Designing a minibinder against hydrogenase maturation factor HypA

The target was the bacterial hydrogenase maturation factor HypA.

Target sequence: MHEFSIADAIVRATQEVVQTNGGGKVNQIHLRIGELRQVVPDALLFAFDILKQDTPLSEASLQWETVPAQVRCKVCGNEYRPKDVFWECPSCGAMGAEVVAGEELEIVAITLMEGSDGD

Starting binder sequence: QPLPEEYEAEDPEAFIAYTRRAVEAVRRGAPPPRARNRGRTHPYRPMLVRKDADGNIVLFFRLRL

Structure prediction before any mutation:
Amino acid sequence: MHEFSIADAIVRATQEVVQTNGGGKVNQIHLRIGELRQVVPDALLFAFDILKQDTPLSEASLQWETVPAQVRCKVCGNEYRPKDVFWECPSCGAMGAEVVAGEELEIVAITLMEGSDGD
Amino acid sequence: QPLPEEYEAEDPEAFIAYTRRAVEAVRRGAPPPRARNRGRTHPYRPMLVRKDADGNIVLFFRLRL
Repeated sequence: MHEFSIADAIVRATQEVVQTNGGGKVNQIHLRIGELRQVVPDALLFAFDILKQDTPLSEASLQWETVPAQVRCKVCGNEYRPKDVFWECPSCGAMGAEVVAGEELEIVAITLMEGSDGD
Repeated sequence: QPLPEEYEAEDPEAFIAYTRRAVEAVRRGAPPPRARNRGRTHPYRPMLVRKDADGNIVLFFRLRL
């Protein structure tokens, strides 16, 4: 399932971050997820809740912002929000565009609990 | 893909030492030390370390998954 692969990547990357910061427990993970990733929110949260068990993330919450899709026409350079899968340019009618935004899958912040290093 | 392989080939101890010092400084209410960089950005090195209103440490990244 697509969301399980994403949740697995989040958990693995966050565990590496915790390890590089001397250990500790995670409070929150904040992401940017592009609209073109077509993530189902409840499926991602369900997968994360399963995969975080028995890790430093066991009490962590997952939050994200959705980055709107934006494309650029390869013929005229017009940037627009795609309305469907065909990506017909509203300015010149050409088919064919490159993605400018909407494919993001990034961790932008991790919050560690105070005293997580044993204090 | 969680980690670039070059992370393991470079100076990971210097990266860990900086990150630990920055987190410790922010926990004490001091500003984080200036990063000593050789022109490289490590994916697990935070761009910024802050303390939030609840006293938790916030690590800011641009970590592509």

All structures and binding effects described here were computed, and none was measured.

The first step, Pro33Lys/Arg40Ala in the binder, was favored by the calculation. The starting design could not be placed reliably on the target, whereas the variant could. Neither Lys33, in the second strand, nor Ala40, in a loop, kept in contact with HypA, so the benefit was probably indirect. Removing a proline from a strand may have helped the fold, but the two replacements were not tested separately. The variant became the template, the best design so far and the basis for the next step.

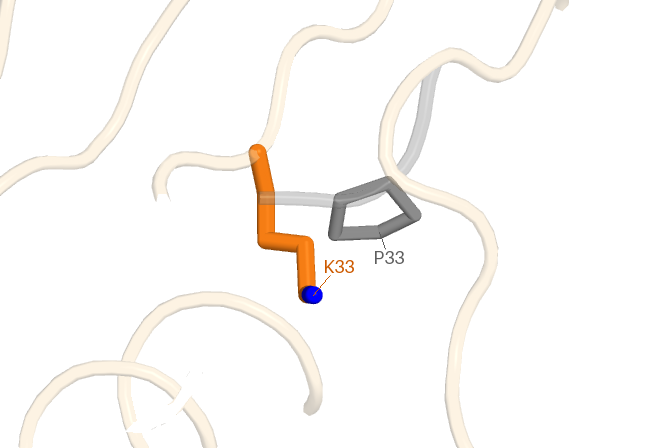
Pro33Lys, with the old binder laid onto the new pose and no target residue near enough to draw; close-ups show old side chains in gray, new ones in orange and target residues in blue. These views use one predicted model apiece and draw its polar contacts as dashes; the text goes by what most predictions agree on, which may be fewer bonds.

Arg27Gln/Gly55Thr came out behind in the prediction. Arg27, in the binder's helix, had grazed target Gly23, Leu112 and Ser116, while Gly55, in the fourth strand, had brushed target Glu114. The variant had no dependable binding mode. Either the loss of arginine's reach and charge or the loss of glycine's flexibility could have been responsible, and the template was kept.

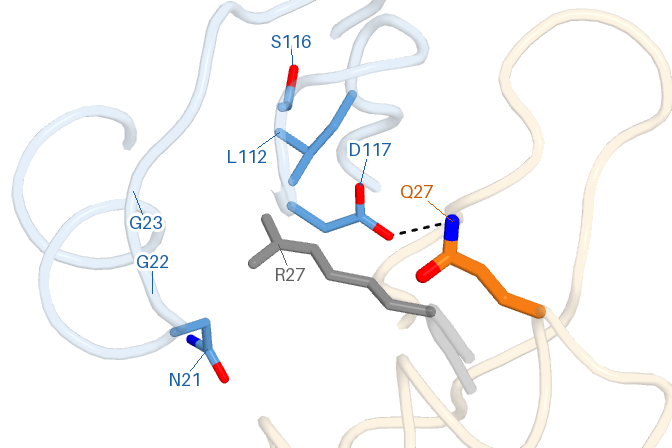
Arg27Gln beside target Asn21, Gly22, Gly23, Leu112, Ser116 and Asp117.

Arg20Trp left predicted affinity about the same. At this helix position, arginine had only skimmed target Thr20, and the larger tryptophan lightly touched Thr20, Asn21 and Gly22. Elsewhere, binder Arg64 lost its contact with target Glu106. The indole ring apparently found nowhere to bury itself, and it was not carried forward.

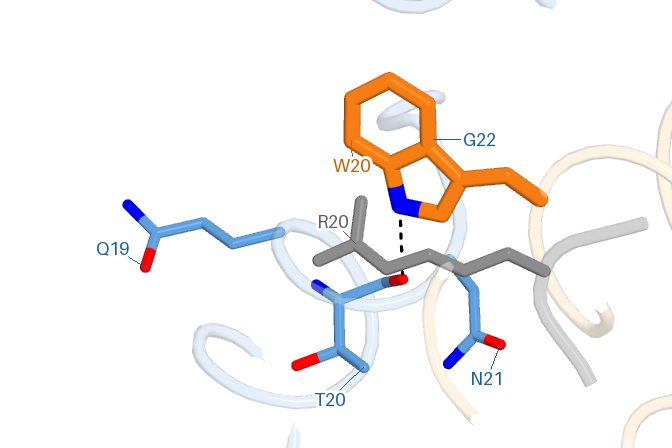
Arg20Trp beside target Gln19, Thr20, Asn21 and Gly22.

Arg27Tyr/Tyr44Lys was disfavored by the calculation, and the template stood. Binder Tyr44, in a loop, had rested against Ala13, Glu16 and Val17 of the target helix and formed a backbone hydrogen bond to Asn21. The variant's placement was uncertain. Lysine is plausibly a poor substitute for an aromatic ring on this partly nonpolar surface, although Arg27 was removed at the same time.

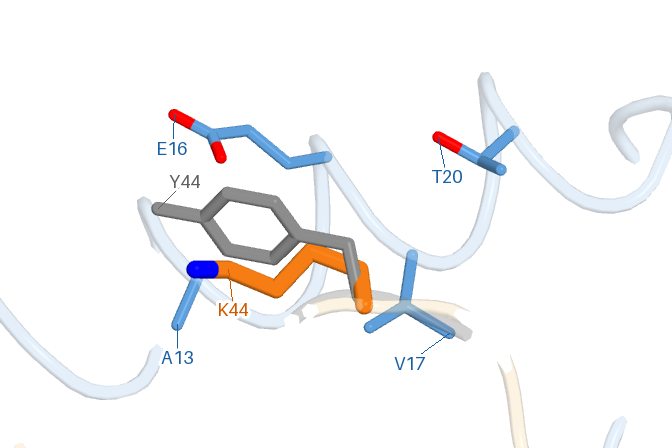
Tyr44Lys beside target Ala13, Glu16, Val17 and Thr20.

With Phe61Glu, predicted affinity decreased. The phenylalanine, just past the binder's fourth strand, had lain against target Val17 and Ile110 while its backbone hydrogen-bonded to that of Val108. With glutamate, no reliable complex was obtained. This single replacement suggests that the greasy surface between the target's helix and strand needs a hydrophobic partner, since a carboxylate would give up water there for little return. Phe61 was retained.

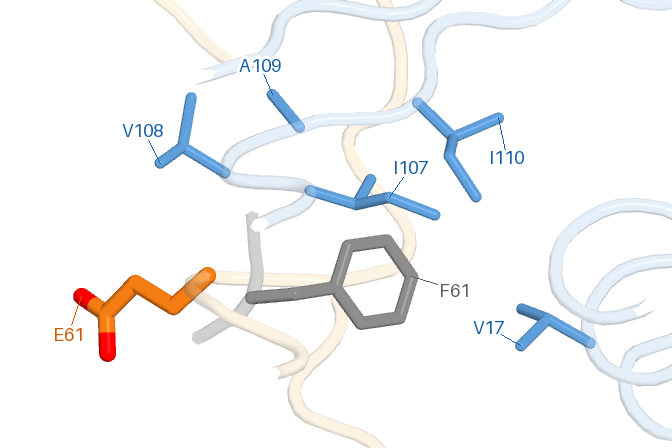
Phe61Glu beside target Val17, Ile107, Val108, Ala109 and Ile110.

The Arg27Tyr/Leu63Phe variant was predicted to bind worse and was set aside. Leu63, in the binder's C-terminal loop, had met target Ile107 through both its side chain and a backbone hydrogen bond. The variant lacked a well-defined position on HypA. Phenylalanine may have been too bulky, but Arg27Tyr had also been part of an earlier disfavored pair and could explain both results.

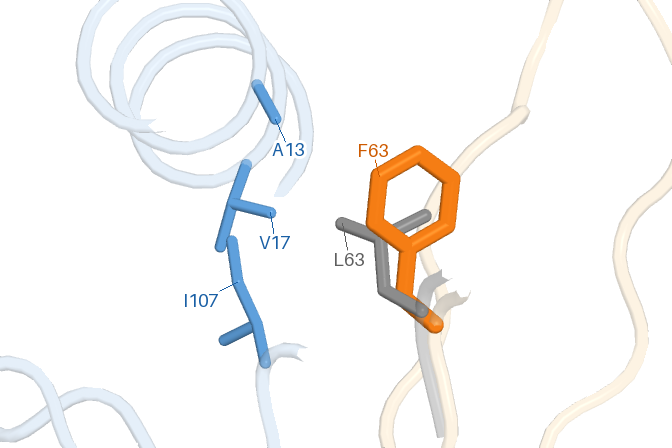
Leu63Phe beside target Ala13, Val17 and Ile107.

Glu24Ala/Phe60Ala came out ahead in the prediction and became the template. Position 24, in the binder's helix, had no lasting contact with the target before or after. In the fourth strand, Phe60 had leaned on target Ala109, whereas Ala60 only grazed Val108 and Ala109, and binder Asn56 lost its contact with target Thr111. These reduced contacts do not explain the gain. Alanine may have stabilized the helix or eased the fit of the strand, but neither replacement can be credited alone.

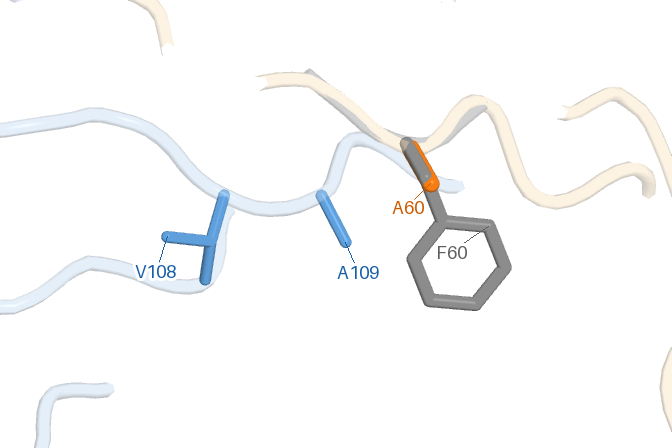
Phe60Ala beside target Val108 and Ala109.

Predicted affinity decreased sharply with Arg27Pro/Ala60Tyr. In the current template, Arg27 donated a hydrogen bond to the backbone of target Met113, and Ala60 sat lightly against the target strand. The variant could not be docked with any certainty. Proline cannot make that bond and tends to disrupt helices, while tyrosine restored the bulk just removed from position 60. Either could have contributed, and neither was kept.

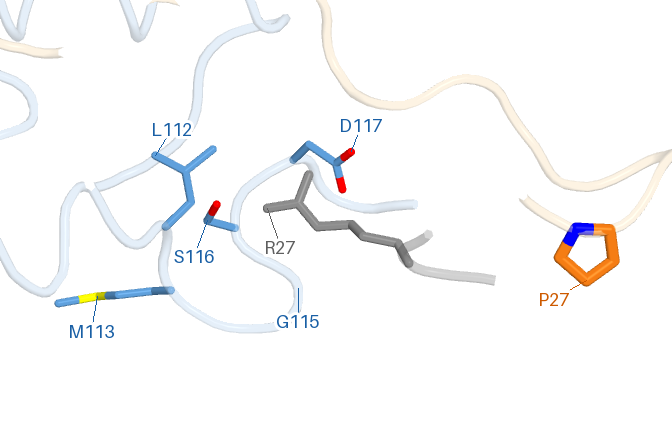
Arg27Pro, with the variant laid onto the earlier design's pose, beside target Leu112, Met113, Gly115, Ser116 and Asp117.

Val58Asn/Leu65Val was inferior by the score, so the template was unchanged. Asn58, in the binder's fourth strand, lay against target Thr111 as valine had. At the C terminus, Val65 preserved leucine's contacts with target Ala9, Ile10, Leu105 and Ile107 and its backbone bond to Leu105, and also touched Glu106. The contacts thus offer no clear explanation. Asparagine's lower strand propensity or a looser fit of the shorter valine may have mattered.

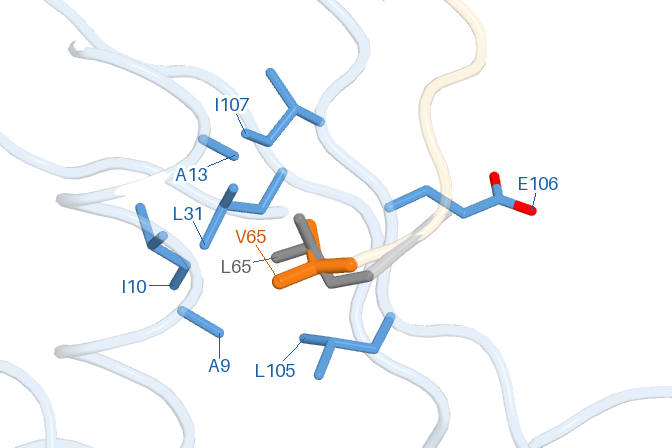
Leu65Val beside target Ala9, Ile10, Ala13, Leu31, Leu105, Glu106 and Ile107.

Predicted affinity increased with Leu63Gln. Glutamine kept the backbone hydrogen bond to target Ile107 but gave up leucine's packing against it. New hydrogen bonds appeared along the binder's helix, from Thr19 to target Asn21, from Arg20 to the backbone of target Thr20, and from Arg27 to the backbone of target Ser116. Meanwhile, binder Arg20, Tyr44 and Leu59 lost contact with target Gly22, Glu16 and Leu112, respectively. The binder seems to have settled differently, with the new polar bonds outweighing the lost packing. Gln63 entered the template.

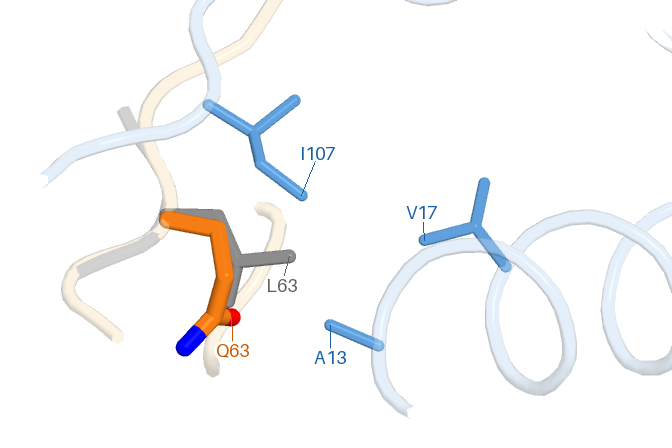
Leu63Gln beside target Ala13, Val17 and Ile107.

Pro46Glu was strongly favored by the calculation and was carried forward. Neither residue at this position in the binder's third strand made sustained contact with HypA, and the only new interaction was a backbone hydrogen bond between binder Arg20 and target Asn21. That alone seems too little to explain so large a gain. Proline lacks an amide hydrogen and restricts the backbone, so its removal may have produced a more regular sheet to support the binding surface.

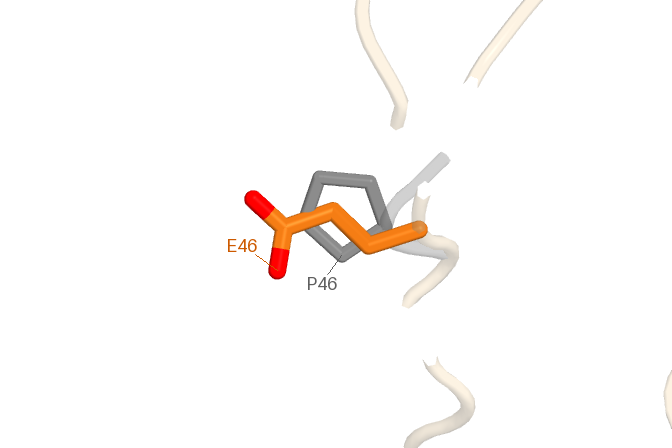
Pro46Glu, with no target residue near enough to draw.

Thr19His/Leu59Phe came out behind in the prediction and was dropped. In the binder's helix, Thr19 had hydrogen-bonded to target Asn21, which histidine merely brushed. In the fourth strand, Phe59 kept leucine's contacts with target Asn21 and Leu112 and its backbone bond to Ile110, and added packing against Ile110. Binder Ile57 also gained contact with target Leu112. However, the backbone bond between Arg20 and Asn21 disappeared, as did binder Val23's contact with Asn21. The extra nonpolar contact apparently did not make up for the disruption around this asparagine.

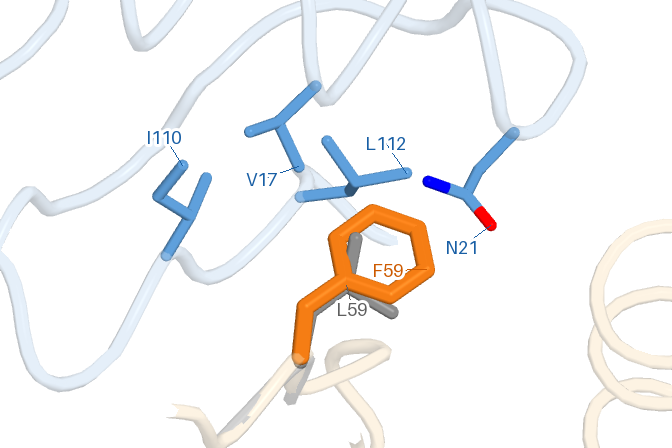
Leu59Phe, made together with Thr19His, beside target Val17, Asn21, Ile110 and Leu112.

Ile16Leu/Leu59Phe was predicted to bind far worse, and the template was again kept. Ile16, in the binder's helix, had fitted against target Thr20, but leucine hardly reached it. This time Phe59 lay against target Val17 and Ile110 instead of Asn21 and Leu112, although its backbone bond survived. Hydrogen bonds from binder Thr19, Arg20 and Arg27 to target Asn21, Gln19 and Ser116, respectively, were lost. The larger ring may have shifted the helix in both Phe59 variants, but it was never tested alone.

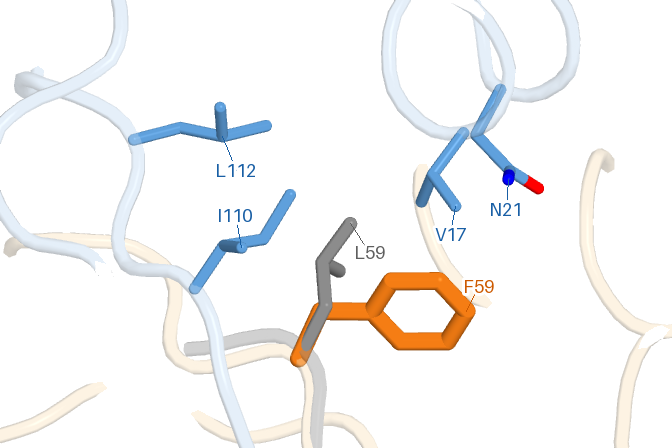
Leu59Phe, made together with Ile16Leu, beside target Val17, Asn21, Ile110 and Leu112.

The calculation disfavored Arg20Gln/Val58Ile, and neither replacement was adopted. By now binder Arg20 was hydrogen-bonded to the backbone of target Gln19 and Thr20, and it met Asn21 through both packing and a backbone bond. Glutamine retained only the bond to Thr20, while Ile58 contacted target Thr111 as valine had. The contacts point toward position 20, where arginine's long, positive side chain suits the carbonyls at the end of the target helix. It had been dispensable in the earlier template, which lacked these bonds.

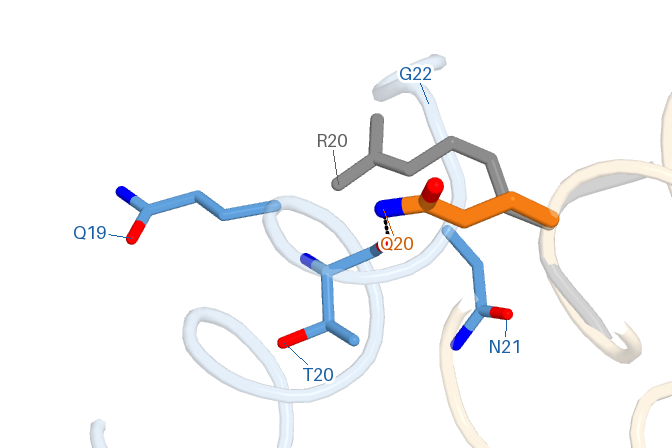
Arg20Gln beside target Gln19, Thr20, Asn21 and Gly22.

Ile16Val made no appreciable difference in the prediction. Valine rested against target Thr20 just as isoleucine had. Both branch at the beta carbon, which suggests that this contact depends on bulk near the binder's backbone more than on length. The template kept Ile16.

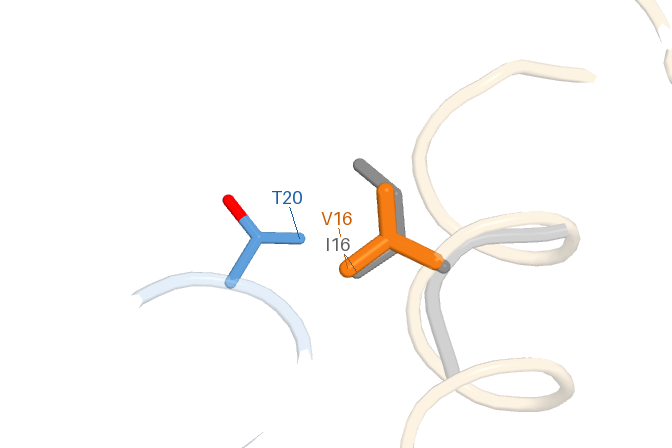
Ile16Val beside target Thr20.

With Leu59Val, predicted affinity decreased steeply. Valine preserved the backbone bond to target Ile110 but no longer reached Asn21 or Leu112. Binder Thr19 and Arg20 also lost their hydrogen bonds to Asn21. Leucine therefore appears to fill a space that helps hold this polar network together, with valine too short and phenylalanine perhaps too large. Leu59 stayed.

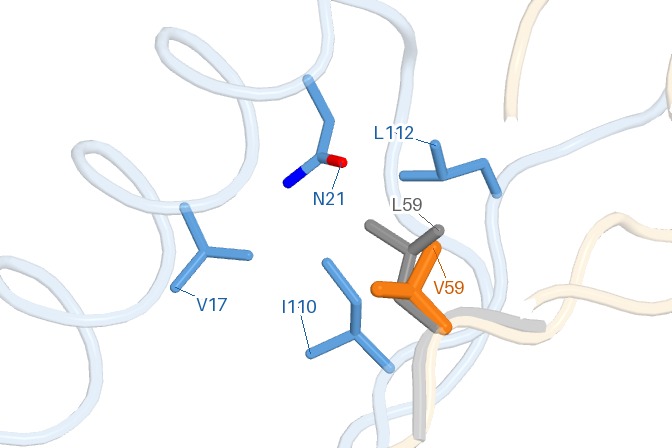
Leu59Val beside target Val17, Asn21, Ile110 and Leu112.

Leu65Trp came out far behind in the prediction and was discarded. Leucine had nestled among target Ala9, Ile10, Leu105 and Ile107 and hydrogen-bonded to the Leu105 backbone, but tryptophan held none of these contacts. Binder Arg27 lost its bond to target Ser116. Binder Arg62 lost its packing against target Glu106, as well as an unfavorable approach to target Arg32. The indole was probably too large for the hydrophobic site, leaving the end of the binder unanchored.

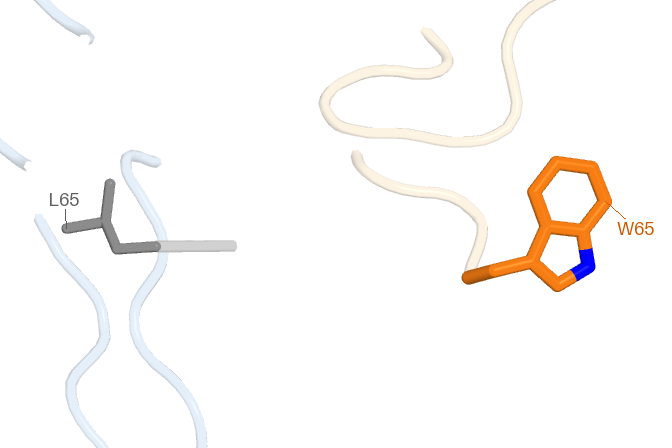
Leu65Trp, with the old binder laid onto the new pose and no target residue near enough to draw.

The best design overall carried Glu24Ala/Pro33Lys/Arg40Ala/Pro46Glu/Phe60Ala/Leu63Gln. It was predicted to bind far better than the starting design, through a confidently modelled interface.

Final binder sequence: QPLPEEYEAEDPEAFIAYTRRAVAAVRRGAPPKRARNRGATHPYREMLVRKDADGNIVLAFRQRL

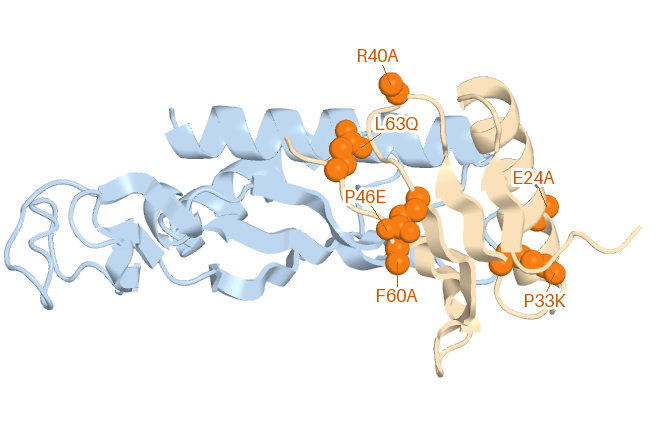
The final complex, with the target in pale blue, the binder in pale orange and side chains that differ from the start as orange spheres.

The predictions favor a binder that pairs with HypA's strand, with the backbones of binder Ile57, Leu59, Phe61, Gln63 and Leu65 bonding to target Leu112, Ile110, Val108, Ile107 and Leu105, respectively. Along this stretch they favor hydrophobic side chains of the proper size: leucine at 59 against Asn21 and Leu112, phenylalanine at 61 against Val17 and Ile110, and leucine at 65 among Ala9, Ile10, Leu105 and Ile107. Glutamine was preferred to leucine at 63, and a small residue sufficed at 60. Binder Tyr44 covered target Val17, and binder Arg62 formed a salt bridge with target Glu106, although it lay near the like-charged Arg32.

On the binder's helix, the predictions favor isoleucine or valine at 16 against target Thr20, with Thr19 and Arg20 hydrogen-bonding around target Gln19 to Asn21 and Arg27 reaching target Ser116 and Asp117. The evidence for Thr19, Arg27, Tyr44 and Ala60, and for keeping Arg20, rests on paired replacements and is less certain. The clearest things to avoid are a negative charge at 61, a shortened side chain at 59, a very bulky one at 65, and proline at 46, where the binder's own sheet appears to matter even without touching the target.